Reading mutations in a minibinder against a SpoU-type methyltransferase

The starting design is a 68-residue minibinder with three helices, lying against a SpoU-type tRNA/rRNA methyltransferase domain-containing protein from Bacteroidota. None of these binders has been made or tested: the structures and the effects on binding are all predictions.

Target sequence: MQPNNFTTDFFGIGILNGKTPENLGVLWRTAQNLGASFIFTIGKRYAHQASDTHNSVKSMPYYHYKDFNDFFDHLPKGVRIVGVEKTETAIQLEDFEHPRRCVYLLGAEDHGLTREAIDRSHFLIQFKSEFSLNVAVAGSIVLYDRSRNKPFQ

Starting binder sequence: MSKEEYKKLSDKIREYGKKVPLHVLSPMFDYIDDNVNGKKPSEVSEEFAKKIEEILEKAVEEYEKENQ

The predicted pose of the binder on its target:
Amino acid sequence: MQPNNFTTDFFGIGILNGKTPENLGVLWRTAQNLGASFIFTIGKRYAHQASDTHNSVKSMPYYHYKDFNDFFDHLPKGVRIVGVEKTETAIQLEDFEHPRRCVYLLGAEDHGLTREAIDRSHFLIQFKSEFSLNVAVAGSIVLYDRSRNKPFQ
Amino acid sequence: MSKEEYKKLSDKIREYGKKVPLHVLSPMFDYIDDNVNGKKPSEVSEEFAKKIEEILEKAVEEYEKENQ
Repeated sequence: MQPNNFTTDFFGIGILNGKTPENLGVLWRTAQNLGASFIFTIGKRYAHQASDTHNSVKSMPYYHYKDFNDFFDHLPKGVRIVGVEKTETAIQLEDFEHPRRCVYLLGAEDHGLTREAIDRSHFLIQFKSEFSLNVAVAGSIVLYDRSRNKPFQ
Repeated sequence: MSKEEYKKLSDKIREYGKKVPLHVLSPMFDYIDDNVNGKKPSEVSEEFAKKIEEILEKAVEEYEKENQ
């Protein structure tokens, strides 16, 4: 995958089976500040507060998907799914070349990504930490690493 | 195209993404893949950038018409 391709400014980030609206809010603010095109959730819909934020024309779009198939079926063509999960096969974040069009998929804090999500992600990435990190913090680290790509040098 | 033109186009893509479900953007991405894949923004002519914008606008209009 080549960095600096024409569409490198189009990416999303989201949480699968998230349980804590505050984490979505924190991730949302980071994603908006780092140039994400959208934020999403998969699974049960969060409280009304998250839905109201989604309807704001001033904020980055928010999408809710019922399940993984719903999410997959509504992605634009050519979008790569990058799962964030510590597994034996996951690529270290510092070695990862971020795809030009992608979504970053975070798992629930207590269970991580489901087996289905792991198996259907195009890439899996991880980074070293001594302790588990809050999902929004983990997502923010991934987005900061992506922001280090310079799509127009 | 210039850095400024690239930023404007990117912002427009994001703004339209707020109006429609993301899959509506597929025709635009198909065009990009077929015509400018692998090129840096500086290597993409203004004519291609305008065509990308036209395809995006048409896809959005068709979606809105079908979902009235």

The binder's first two helices supply much of the interface. Its Ile13, Leu22, Leu25 and Phe29 gather around Phe10, on a target strand, while its Tyr6, Ile32, Val36, Val44 and Ile52 meet Phe6, in a target loop. Binder Asp30 and Asp33 form salt bridges with target Lys77 and Arg101. Each mutant is built on and compared with the reference, the best design so far, which begins as this one.

Should we expect asparagine in place of Asp33 to boost binding? No, a decline is predicted. Asp33, on the binder's second helix, pairs with target Arg101, and with asparagine the mutant has no reliable pose. The two side chains are similar in shape, so the lost negative charge is the likely cause.

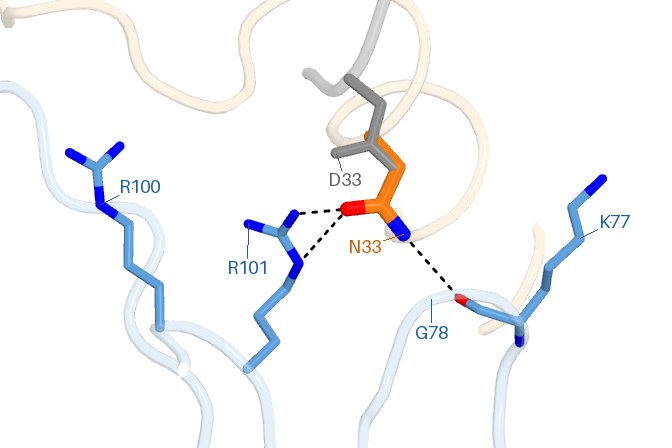
Asparagine (orange) in place of Asp33 (gray), with target Lys77, Arg100 and Arg101 in blue. Only one of the repeated predictions is pictured each time, with dashes for its possible hydrogen bonds; the description keeps to bonds found in a majority of the models.

Does leucine in place of Ile13 favour or disfavour binding? It favours predicted binding, and this mutant becomes the reference. On the first helix, isoleucine rests against target Phe10, whereas leucine only grazes Thr8. Binder Tyr6 gains contact with target Thr8 and a hydrogen bond to the Asp9 backbone, though binder Met1 leaves Phe6. The benefit may come from these nearby adjustments, or from leucine's greater ease in a helix.

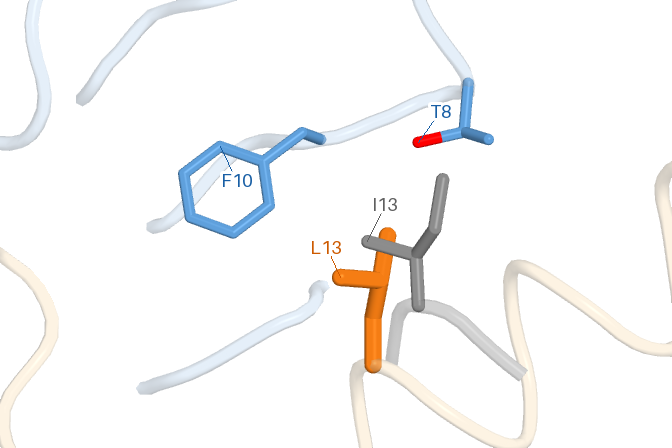
Leucine in place of Ile13, with target Thr8 and Phe10.

Does alanine in place of Ile32 make a stronger binder, a weaker one, or no change? A weaker binder is predicted. Ile32, on the second helix, lies against target Phe6, and the alanine mutant cannot be placed with confidence. A lone methyl group probably leaves too much of that hydrophobic space empty.

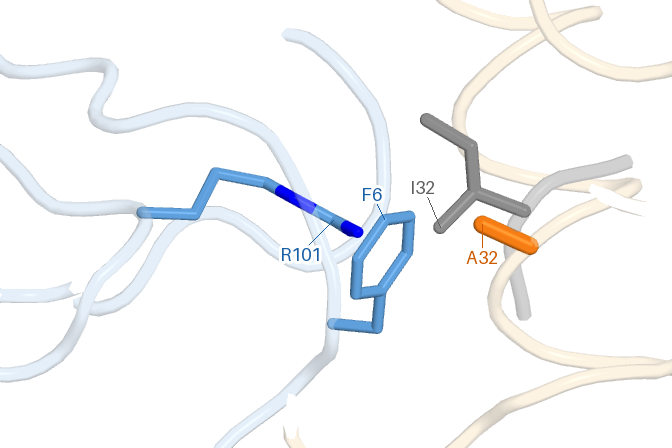
Alanine in place of Ile32, with target Phe6 and Arg101.

How would you characterise asparagine in place of Ser26? It is favourable: modelled binding improves, and the mutation is carried forward. This second-helix position keeps its hydrogen bond to the backbone of target Lys77 and now also lies against that residue, plausibly because asparagine reaches further. Elsewhere, binder Leu13 meets target Phe10 and binder Arg14 moves its hydrogen bond from target Ala36 to Gly35, while the binder's backbone bonds to Tyr63 are lost.

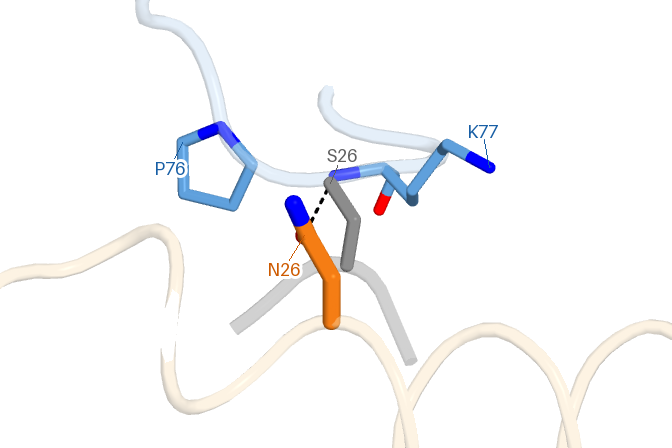
Asparagine in place of Ser26, with target Pro76 and Lys77.

Should we expect glutamine in place of Arg14 to boost binding? No, expect a steep decline. From the first helix, arginine touches target Gly35 and hydrogen bonds to its backbone. Glutamine bonds to the backbone of target Ala36 and touches Pro61 instead. The backbone bonds to target Tyr63 return, but binder Leu13 loses Phe10 and binder Asp33 loses a bond to Asn5. A shorter, neutral amide seems a poor substitute for arginine's broad, charged tip.

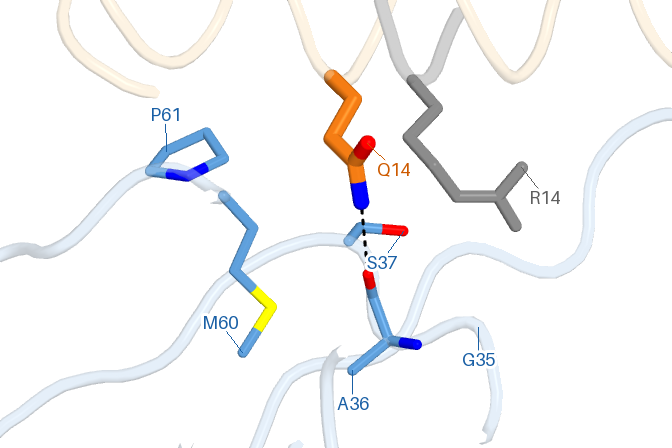
Glutamine in place of Arg14, with target Gly35, Ala36 and Pro61.

Do leucine in place of Lys3 and tyrosine in place of Phe29 together favour binding? They disfavour it in the prediction. On the first helix, Lys3 touches target Phe152, but leucine finds no lasting partner. On the second, tyrosine keeps phenylalanine's contacts with target Phe10 and Pro76 and trades packing against Arg101 for a hydrogen bond involving backbone. The pose shifts, and binder Tyr6 loses target Thr8, Pro151 and Phe152. Either mutation could be responsible.

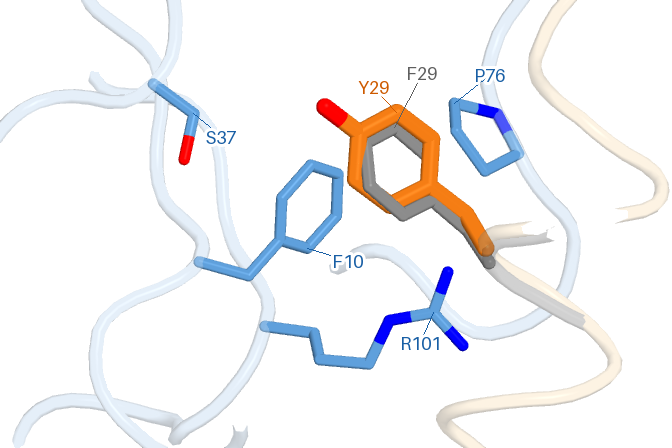
Tyrosine in place of Phe29, with target Phe10, Pro76 and Arg101 and the old binder laid onto the new pose.

Is the binder stronger, weaker or unchanged with glutamate in place of Asn26 and isoleucine in place of Val44? It is predicted to be weaker. Glutamate keeps the hydrogen bond to the backbone of target Lys77 and adds contact with Pro76, but forms no salt bridge. Loop residue 44 moves from target Phe6 to Thr7, and binder Leu13 loses Phe10. Loosened packing around these rings may matter, though the two mutations cannot be separated.

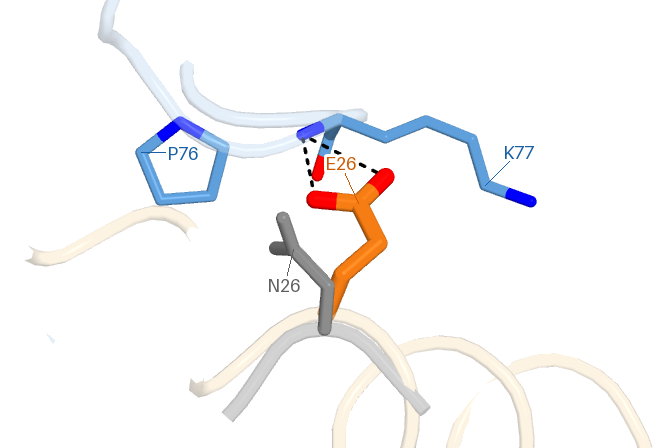
Glutamate in place of Asn26, with target Pro76 and Lys77.

What is the effect of proline in place of Leu25? It is strongly unfavourable: computed binding suffers badly. Leu25 sits against target Phe10, and the mutant has no dependable pose. Proline lacks both leucine's reach and the backbone NH that a helix needs, so it probably distorts the second helix as well as removing a contact.

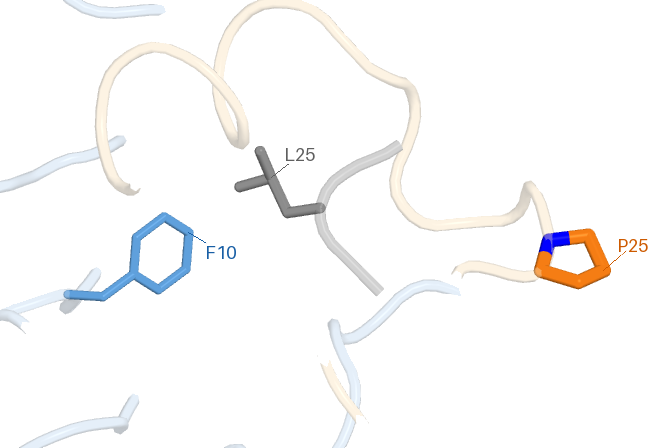
Proline in place of Leu25, with target Phe10 and the mutant laid onto the earlier design's pose.

Should we expect aspartate in place of Phe29 to boost binding? No, a large decline is predicted. The phenylalanine ring lies against target Phe10, Pro76 and Arg101, and with aspartate the binder's position becomes uncertain. An acid near Arg101 may look attractive, but it would put a small charged group on a largely hydrophobic patch, where shedding water is costly.

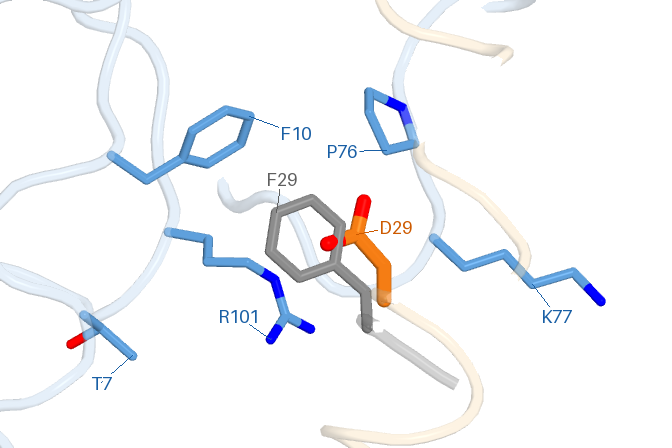
Aspartate in place of Phe29, with target Phe10, Pro76 and Arg101.

Does tryptophan in place of Val36 favour or disfavour binding? It does neither: predicted binding stays about the same, and the reference stands. In this binder loop, valine touches target Phe6, and tryptophan touches Asn5 as well. Binder Arg14 changes backbone partners and binder Leu13 loses target Phe10. The position appears to have room for bulk without rewarding it.

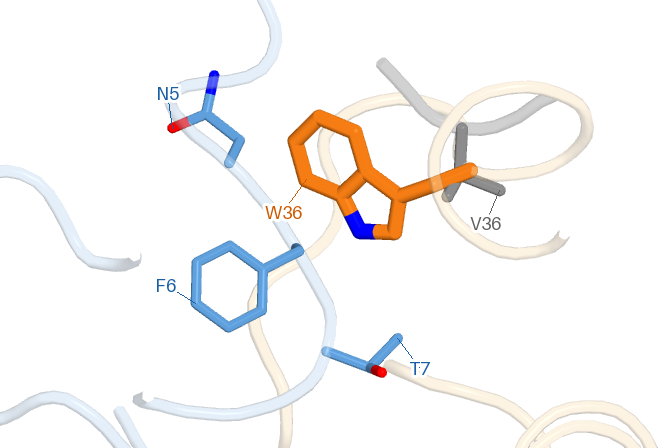
Tryptophan in place of Val36, with target Asn5, Phe6 and Thr7.

Do alanine in place of Val36 and aspartate in place of Ser42 give a stronger binder, a weaker one, or no change? A stronger binder is predicted, and both loop mutations enter the reference. Alanine gives up target Phe6 and merely brushes Thr7, while aspartate touches Phe152 as serine did. Binder Tyr6 gains a hydrogen bond to target Asp9, and binder Arg14 moves its bonding from Gly35 to the backbones of target Gln32 and Ala36. This mutant alone cannot tell us which mutation helps.

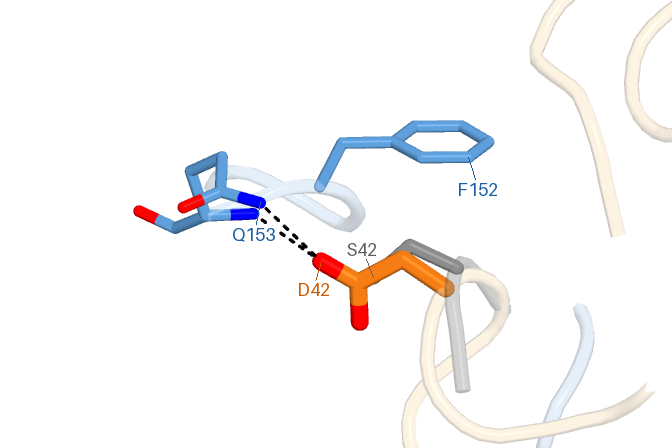
Aspartate in place of Ser42, with target Phe152 and Gln153 and the old binder laid onto the new pose.

How would you characterise isoleucine in place of Asp33? It is very unfavourable: predicted binding falls sharply. Isoleucine cannot form the salt bridge to target Arg101, and no trustworthy pose emerges. Since a polar and a hydrophobic replacement have both had this effect, the charge pair looks important for locating the binder.

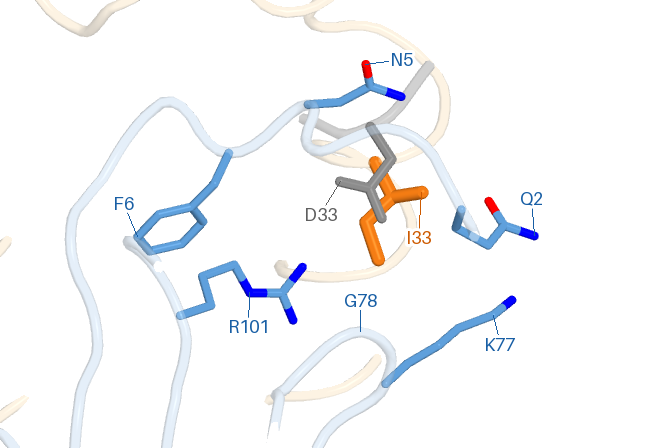
Isoleucine in place of Asp33, with target Asn5, Phe6, Lys77 and Arg101.

Should we expect phenylalanine in place of Ile32 to boost binding? No, expect a large drop. In the current reference, isoleucine only skims target Thr7, Thr8 and Arg101. Phenylalanine presses against Phe6 and Thr7, but binder Lys39 loses its backbone hydrogen bond with Thr7, and binder Pro41 loses contact with it too. The ring may crowd the two loops apart. Taken with the alanine mutant, this suggests a space suited to a medium side chain.

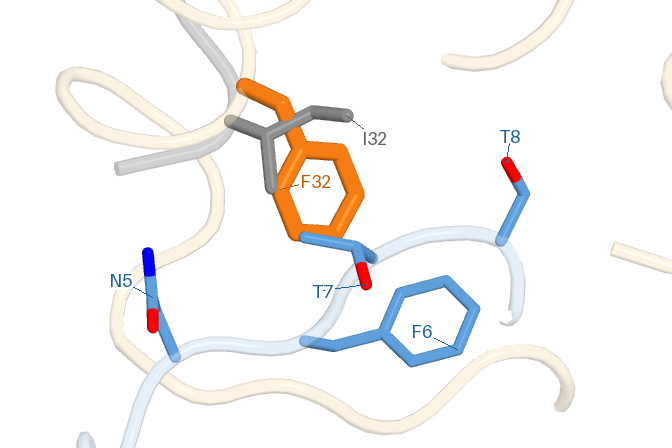
Phenylalanine in place of Ile32, with target Phe6, Thr7 and Thr8.

Does tyrosine in place of Asp42 favour or disfavour binding? It disfavours modelled binding. Tyrosine keeps the contact with target Phe152 and adds Pro151. However, binder Tyr6 loses Pro151 and its hydrogen bond to Asp9, and binder Leu22 loses target Phe10. The new ring may be competing with Tyr6 for the same surface.

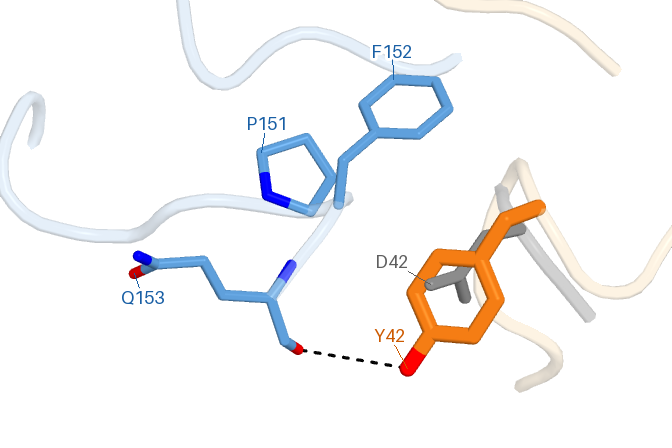
Tyrosine in place of Asp42, with target Pro151, Phe152 and Gln153.

Does histidine in place of Val44 make the binder stronger, weaker or no different? Weaker, by prediction. Valine now has only a glancing contact with target Thr7, and histidine holds none consistently. The backbone hydrogen bond between binder Lys39 and Thr7 also disappears, so compact valine may help shape the binder loop that makes it.

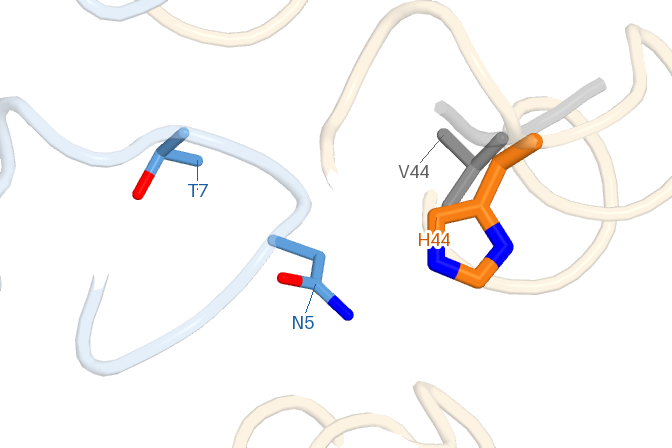
Histidine in place of Val44, with target Asn5 and Thr7.

What is the effect of phenylalanine in place of Leu9 together with arginine in place of Asp30? It is unfavourable: computed binding suffers. On the first helix, residue 9 touches target Thr8 either way. On the second, Asp30's salt bridge with target Lys77 gives way to a faint contact between two positive residues. The charge reversal is a plausible cause, but it is not tested on its own.

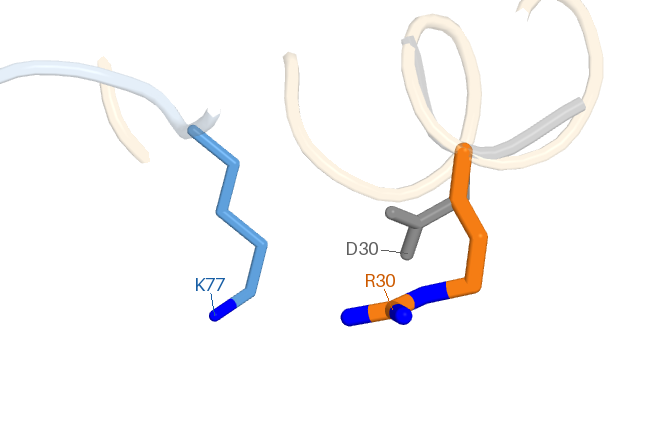
Arginine in place of Asp30, with target Lys77.

Should we expect valine in place of the binder's Ala36 to boost binding? No, expect essentially no change, so alanine stays. Valine sits more firmly against target Thr7, while binder Asn26 loses contact with Pro76. Because this undoes half of the earlier double mutation at no apparent cost, that gain probably belongs to Asp42, although its contact with target Phe152 does not explain why.

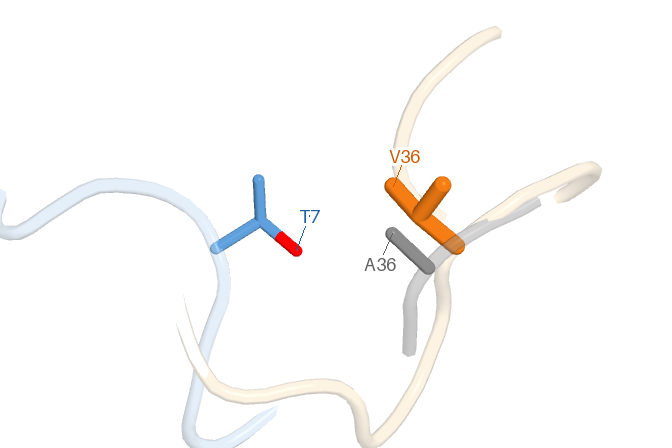
Valine in place of the binder's Ala36, with target Thr7.

Does lysine in place of Arg14 favour or disfavour binding? It strongly disfavours predicted binding. Arginine hydrogen bonds to the backbones of target Gln32 and Ala36 and lies against Gln32, Met60 and Pro61, whereas lysine touches only Ser37. Binder Lys18 also loses target Ser59, and binder Lys39 its bond with Thr7. Positive charge alone seems insufficient. As with glutamine, what is missing is arginine's long reach and flat guanidinium group.

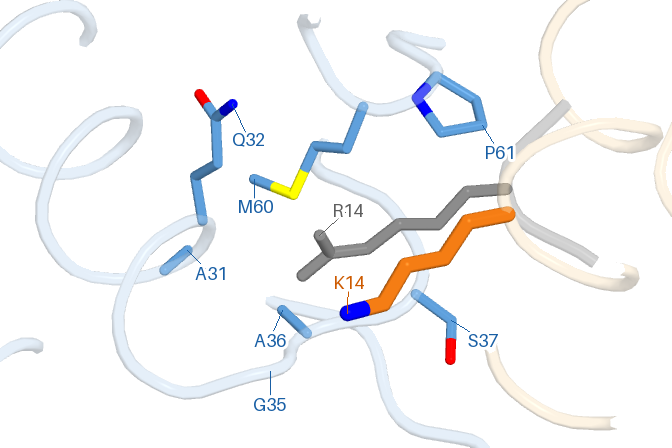
Lysine in place of Arg14, with target Gln32, Ala36, Ser37, Met60 and Pro61.

Does alanine in place of Gly17 give a stronger binder, a weaker one, or no change? A much stronger binder is predicted, and it becomes the reference. Glycine, in the first helix, makes a backbone hydrogen bond to target Tyr63, while alanine lightly touches Phe10, Ser37 and Pro61. Binder Met1 regains target Phe6, and binder Tyr6 and Ser10 gain bonds to the backbones of Thr7 and Asp9. Tyr6 loses another bond to Asp9, and Arg14 its bonds to target Gln32 and Ala36. These exchanges hardly explain so large a gain. Alanine may stiffen the helix and fill a small gap.

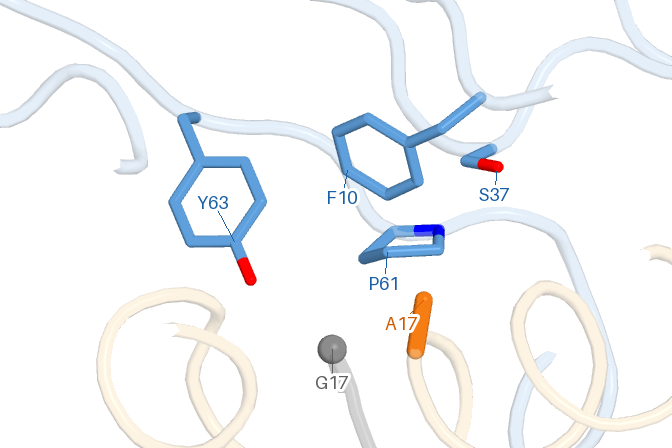
Alanine in place of Gly17, with target Phe10, Ser37, Pro61 and Tyr63.

This mutant is the best design overall, with a confidently modelled interface and far better predicted binding than the start. It carries Leu13, Ala17, Asn26, Ala36 and Asp42.

Final binder sequence: MSKEEYKKLSDKLREYAKKVPLHVLNPMFDYIDDNANGKKPDEVSEEFAKKIEEILEKAVEEYEKENQ

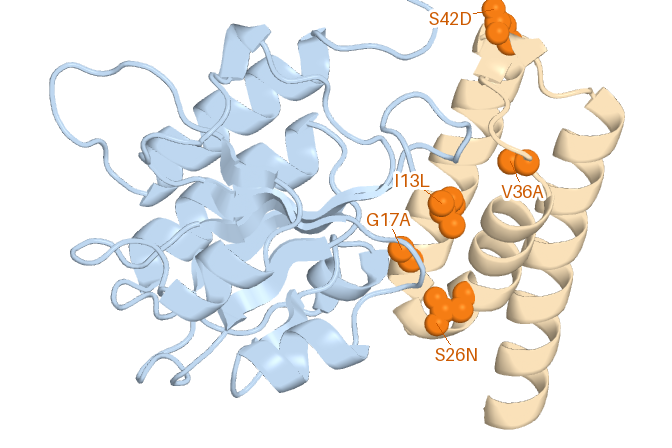
The final complex, with the target in pale blue, the binder in pale orange and the side chains that differ from the start as orange spheres.

The predictions favour a binder that covers the target's Phe10 and Phe6 with well-fitted hydrophobic side chains. Binder leucines 13, 22 and 25 and Phe29 surround Phe10. Ile32, Pro41, Val44, Phe48 and Ile52 gather at Phe6, while binder Tyr6 spans the target's residues 6 to 9, Pro151 and Phe152. Position 32 prefers a medium aliphatic side chain to alanine or phenylalanine, and position 17 prefers alanine to glycine.

Around these patches, the predictions favour aspartate at 33 to pair with target Arg101, asparagine at 26 to reach the Lys77 backbone, and probably aspartate at 42. Position 14 calls for arginine, though its exact partners vary and in the final design it simply lies along target Gly35, Ala36 and Ser37. Position 36 tolerates small and large side chains.

The predictions argue against neutralising Asp33, putting an acid at 29, interrupting the second helix with proline and, less certainly, facing target Lys77 with a positive charge. They also discourage rings at 32, 42 and 44, where each one tried costs the binder contacts elsewhere.